An exposed stretch of β-sheet poses a double chemical problem. Its backbone amides need hydrogen-bond partners, while its side chains mix greasy surfaces with polar groups that are costly to strip of water. The site considered here, on a linear amide C-N hydrolase from Staphylococcus, is of this kind.

The target sequence is: MCTSFTFTSQYDTTYLARTMDFAFELKAFPKVIPRNYQWETTYGKTFTFDYGFVGSAMKIDDVMFADGINEKGLSIAILNNNDFATYKPAPASHHINLGPESFIMWLLGTNASISHLKETIGNVRLIDEQNPVLGKTPAFHFIVTDQTGQSIVLVPNGGKLMLKDNPV

The starting design, a 65-residue minibinder, is: MEYDYILYVFYQKPGLAYLVLYNLKTKKQITVFLKNISKEELDKIVKKIKKKYKVEVDRFDDFFN

The binder's third strand pairs with the target backbone from T14 to M20, while its first two strands and C-terminal loop meet the neighboring surface. Every structure and change in binding described here is computed by a model, not measured. Each round edits the current lead, initially the starting design, and the edits are kept only if they improve on it.

Round 1 makes the edits F10I and F63Y. Binder F10, on the first strand, rests against target P30, V32 and V54, and F63, in the C-terminal loop, shares the two valines. Predicted affinity is much lower. The isoleucine loses target V32 and the tyrosine loses V54, suggesting that the original rings cover this nonpolar patch better.

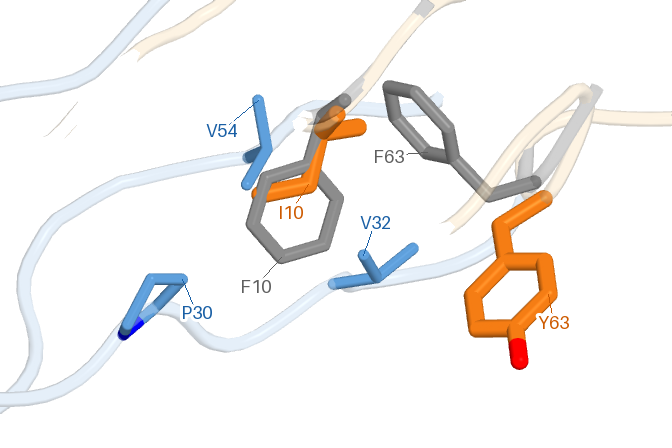
F10I and F63Y beside target P30, V32 and V54, with old side chains gray, new ones orange and target residues blue. The close-ups each come from a single predicted structure, whose polar contacts are dashed; the text follows the consensus of the predictions, so the two can differ.

Round 2 tries L34V and N36G. Binder L34, on the third strand, touches target Y15, and N36, just beyond it, hydrogen-bonds to target T13 and Q147. The variant scores level with the current lead. Valine still reaches Y15, and glycine keeps the backbone bond to T13. The lost bond to Q147 seems to matter little.

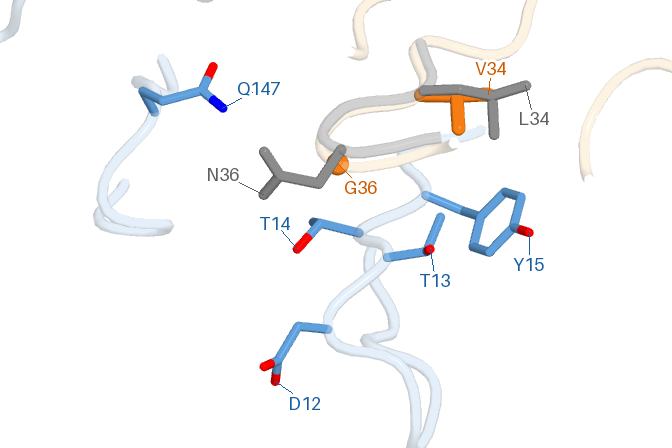
L34V and N36G with target D12 to Y15 and Q147.

Round 3 combines Y18E and F33L. Binder Y18, on the second strand, lies against target V54, G55, D67 and I69 and hydrogen-bonds to S56 and D67. Binder F33 pairs with the backbone of target L16 and contacts L16, D67, G68, I69 and S75. The design scores far below the current lead, and the model cannot place it reliably. A plausible cause is that glutamate removes a ring and brings negative charge toward D67.

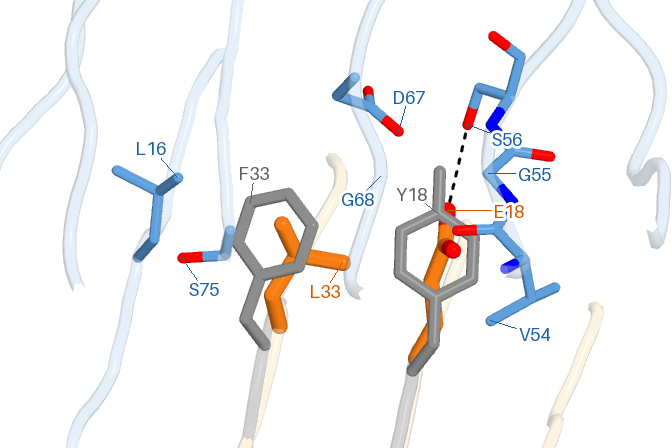
Y18E and F33L with target L16, V54, S56, D67 and S75.

Round 4 pairs F33L with L16M, replacing a second-strand leucine that touches target I69 and E71. This variant comes out behind in the prediction. Methionine trades E71 for V54, and L33 keeps its backbone pairing but loses D67. Binder K35 also loses hydrogen bonds to the target backbone, so the cost may be spread over several positions.

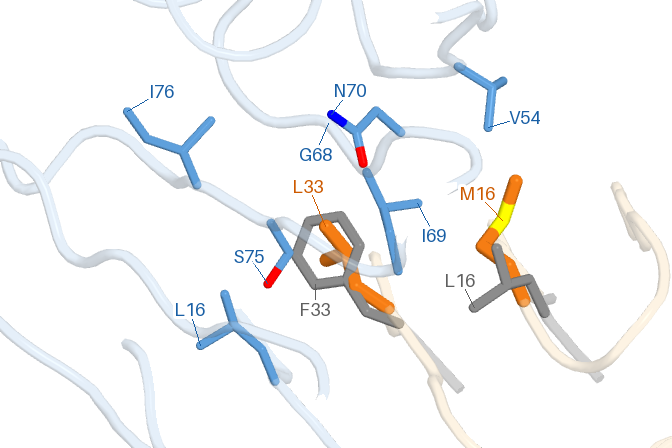
L16M and F33L with target L16, V54, G68, I69 and S75.

Round 5 introduces Y22Q and I30H. Binder Y22 leans on target K27, while I30 only grazes target R18 and T19. Predicted affinity is essentially unchanged. Glutamine gives up K27 and brushes A28, and histidine settles against T19. Either these contacts are peripheral or their changes cancel.

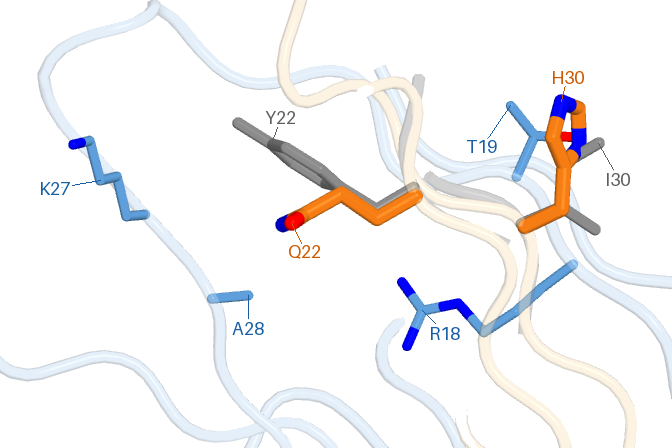
Y22Q and I30H with target R18, T19, K27 and A28.

Round 6 makes K13R and T31S. Binder K13, on the first strand, has no lasting contact with the target. Binder T31 pairs with the backbone of target R18, touches R18 and D67, and hydrogen-bonds to D67. The variant scores above the current lead and replaces it, so both edits are carried forward. Serine keeps the hydrogen bonds while shedding the close packing against D67, and the backbone of binder F64 gains a bond to target R35. Dropping a methyl group beside a carboxylate may help, but R13 finds no steady partner and the contacts do not clearly explain the gain.

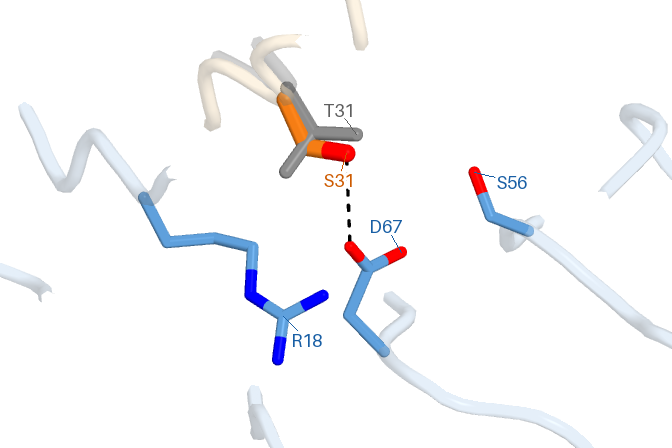
T31S with target R18, S56 and D67.

Round 7 tests F33L with K35S. Binder F33 lies among target L16, D67, G68, I69 and S75. Binder K35 pairs with the backbone of target T14, runs past I69, D146 and Q147, and hydrogen-bonds to G73, S75 and T145. The prediction is about even with the current lead. Leucine keeps most of the ring's contacts, but serine retains only the backbone pairing. The lysine's network may barely repay the cost of desolvating it, or new contacts by neighboring residues may compensate. Since F33L is tolerated here, its partners look more suspect in rounds 3 and 4.

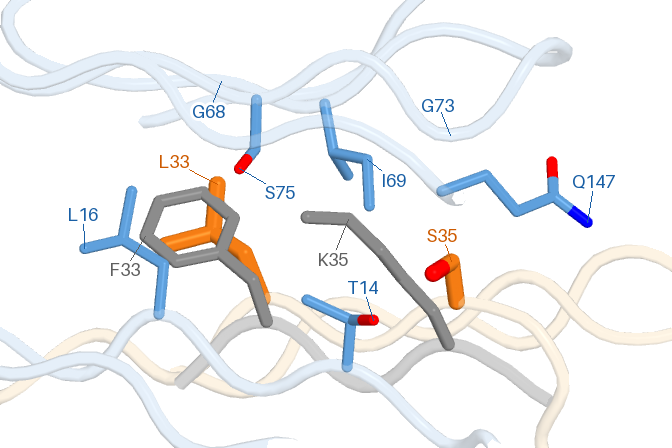
F33L and K35S with target T14, L16, I69, G73, S75 and Q147.

Round 8 brings Q29M and F64Y. Binder Q29, on the third strand, pairs with and rests against target M20 while hydrogen-bonding to S56. Binder F64 contacts target V32, G52, F53 and E71, with its backbone bonded to R35. Predicted affinity is lower. Methionine keeps the strand pairing but shifts toward A28 and loses the bond to S56. Tyrosine gains a bond to the I69 backbone, while the one to R35 disappears. Either loss could contribute.

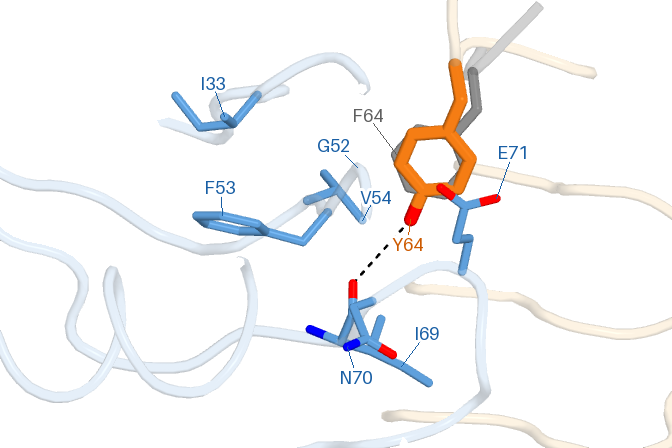
F64Y with target G52, F53, V54, I69 and E71.

Round 9 makes L16F and K28L. Binder L16 touches target I69 and E71, and K28, on the third strand, forms a salt bridge with target D21. The design falls far behind in the prediction. Phenylalanine adds a contact with N70, but leucine leaves D21 with a nonpolar neighbor in place of a countercharge. That exchange is probably costly, and the larger ring may also fit poorly.

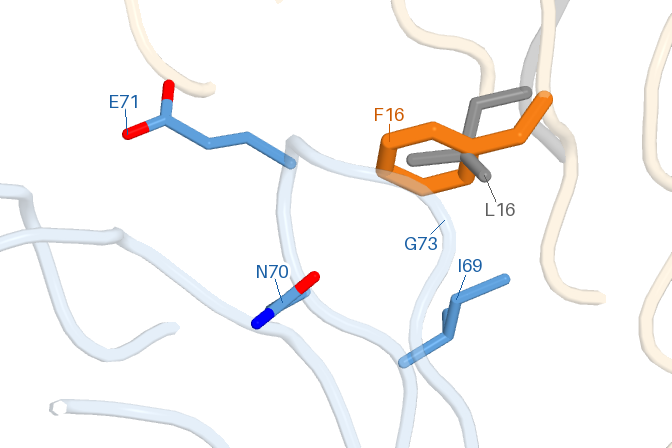
L16F with target I69, N70, E71 and G73.

Round 10 combines Q29T and K35R. Binder Q29 links target M20 and S56, while K35 pairs with target T14 and reaches toward G73, S75 and T145. The variant scores below the current lead. Threonine makes only glancing contacts and misses S56. Arginine keeps much of the lysine's network, but both positions lose their backbone pairing, which suggests a loosened strand.

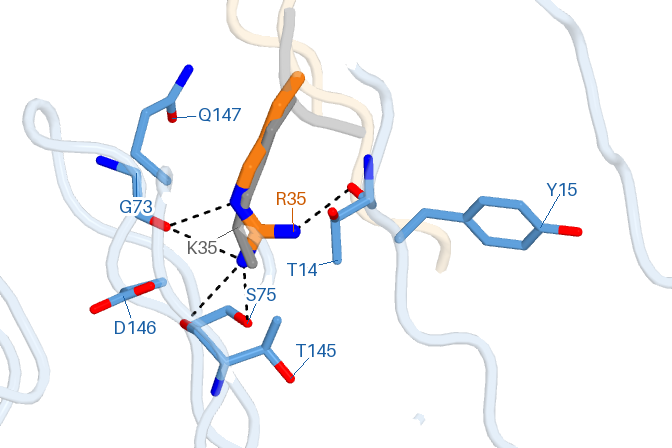
K35R with target T14, G73, S75, T145, D146 and Q147.

Round 11 tries Y8R and Y18R. Binder Y8, on the first strand, rests on target P30, and Y18 covers target V54, G55 and I69 while bonding to S56 and D67. Predicted affinity is far lower, and no dependable bound arrangement emerges. Arginine could in principle pair with D67, but designs with either charge at position 18 have now fared badly. The loss of the ring is a likely common cause, although Y8R may add to it.

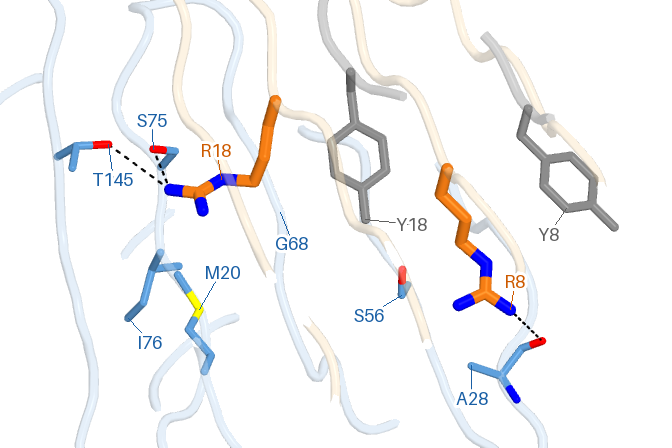
Y8R and Y18R with target M20, A28, S56, G68 and S75.

Round 12 introduces Q29R and I45N. Binder Q29 engages target M20 and S56, and I45, on the helix, touches target Y15. The design comes out behind in the prediction. Arginine only skims M20, asparagine leaves Y15, and the salt bridge from binder K28 to target D21 disappears. Glutamine's length and neutral amide may suit this spot better than a long cation.

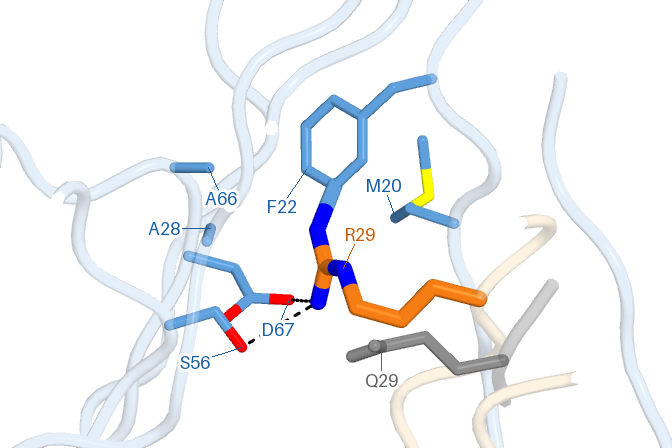
Q29R with target M20, A28, S56 and D67.

Round 13 pairs I30H with F63M. Binder I30 lies lightly against target R18 and T19, and F63 covers target V32 and V54. The variant scores below the current lead. Histidine again meets T19, while methionine loses V54, as tyrosine did. Because I30H was part of a neutral pair in round 5, F63M is the likelier cause.

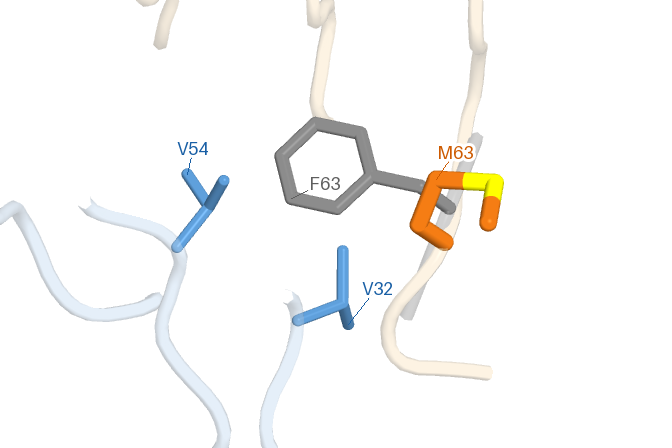
F63M with target V32 and V54.

Round 14 makes F10L and F64Y. Binder F10 spans target P30, V32 and V54, and F64 sits against V32, G52, F53 and E71. Predicted affinity is much lower. Leucine holds only V54, and tyrosine bonds to the G52 backbone while losing V32, F53 and the bond to R35. Both edits withdraw from target V32, probably leaving the nonpolar patch poorly covered.

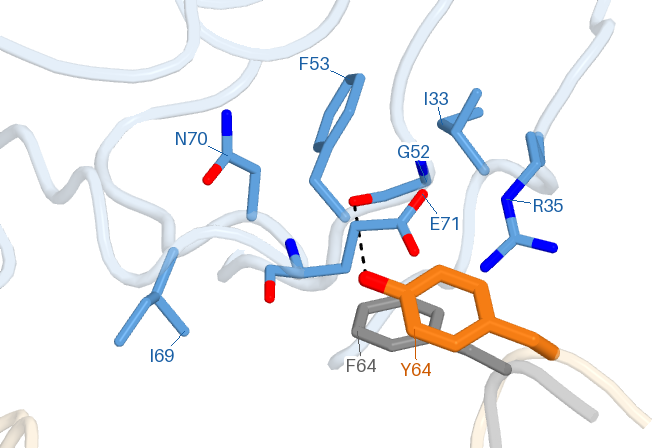
F64Y with target R35, G52, F53, I69 and E71.

Round 15 tests F10V and Y18L. Both of these binder rings touch target V54, with F10 extending to P30 and V32, and Y18 bonding to S56 and D67. The design scores far below the current lead, and its position on the target is uncertain. Nonpolar character alone seems insufficient, since these smaller side chains offer less surface and no hydroxyl.

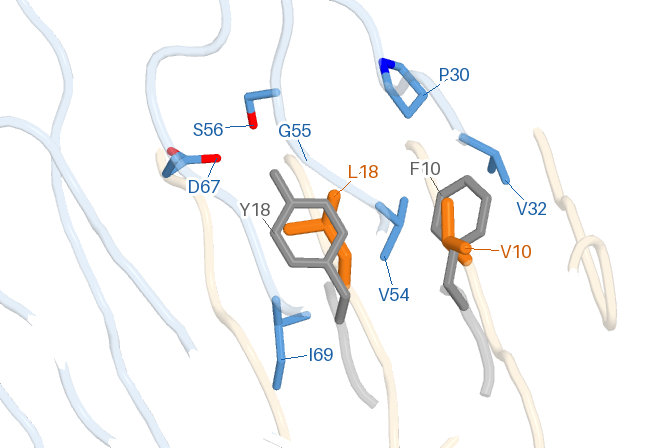
F10V and Y18L with target P30, V32, V54, S56, D67 and I69.

Round 16 combines Q12L and L16I. Binder Q12, on the first strand, makes no consistent contact, and L16 touches target I69 and E71. The variant comes out ahead in the prediction and becomes the current lead, with both edits retained. L12 now meets target V54, I69 and N70, and I16 adds K72 and G73 to the old contacts. Binder R13 forms a salt bridge with target E71, though it also approaches positively charged R35. Wider nonpolar coverage plausibly helps, but the two edits cannot be credited separately.

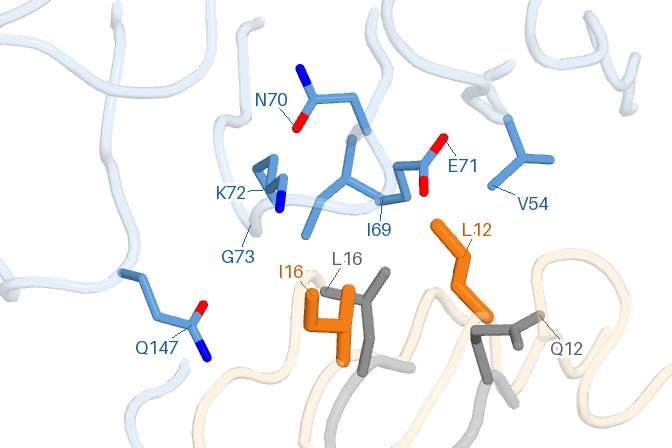
Q12L and L16I with target V54 and I69 to G73.

Round 17 makes Q29T and K44E. Binder Q29 contacts target M20 and S56, whereas K44, on the helix, has no regular partner on the target. Predicted affinity is lower. Glutamate also stays clear of the target. Threonine keeps the backbone pairing this time but loses the side-chain contacts with M20 and S56. Every replacement of Q29 has lost the S56 bond, making it a likely contributor.

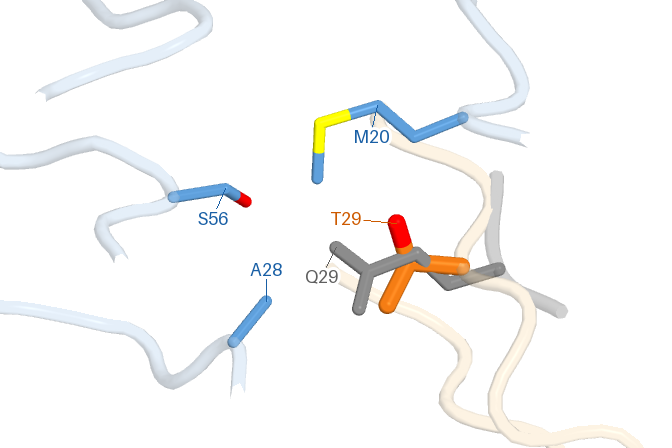
Q29T with target M20, A28 and S56.

Round 18 brings A17G and F64K. Binder A17, on the second strand, just brushes target I69, and F64 lies against target V32, G52, F53 and E71. The variant scores below the current lead. Glycine keeps the faint contact, but lysine holds no steady contact, even with E71. Losing the ring probably matters, and glycine may also destabilize the strand.

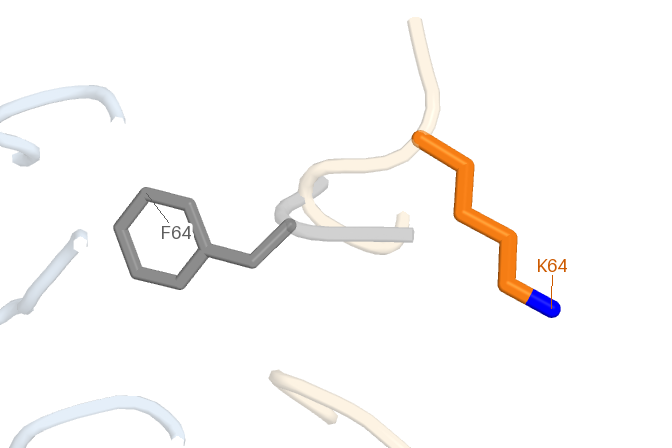
F64K, with the old binder laid onto the new pose and no target residue close enough to be drawn.

The best design overall comes from round 16 and carries Q12L, K13R, L16I and T31S. It scores above the starting design, and its interface is predicted with confidence.

Its sequence is: MEYDYILYVFYLRPGIAYLVLYNLKTKKQISVFLKNISKEELDKIVKKIKKKYKVEVDRFDDFFN

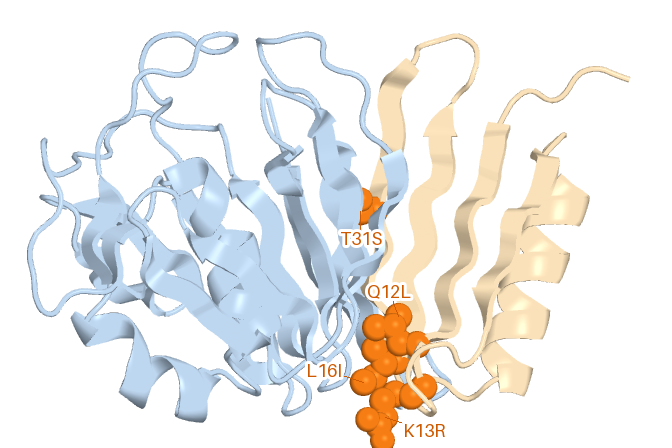
The final complex, with the target pale blue, the binder pale orange and side chains that differ from the start as orange spheres.

Because all edits came in pairs, individual preferences remain inferences. The predictions favor a binder strand paired with the target from T14 to M20, with glutamine at binder position 29 reaching target S56 and a small hydroxyl side chain at 31 bonding to D67. Beside it, they favor tyrosine at binder position 18, which combines nonpolar contact with bonds to those same two residues. Phenylalanines at binder positions 10, 63 and 64 cover the patch around target V32 and V54, while leucine at 12 and isoleucine at 16 extend the coverage around target I69. Positive side chains at binder positions 13 and 28 complement target E71 and D21.

Binder positions 22, 30, 33, 34, 35 and 36 appear more forgiving, at least in certain combinations. The predictions argue against charged or aliphatic replacements for binder Y18, shrinking F10, adding hydroxyls to or removing the rings of F63 and F64, and giving up the bond between binder Q29 and target S56.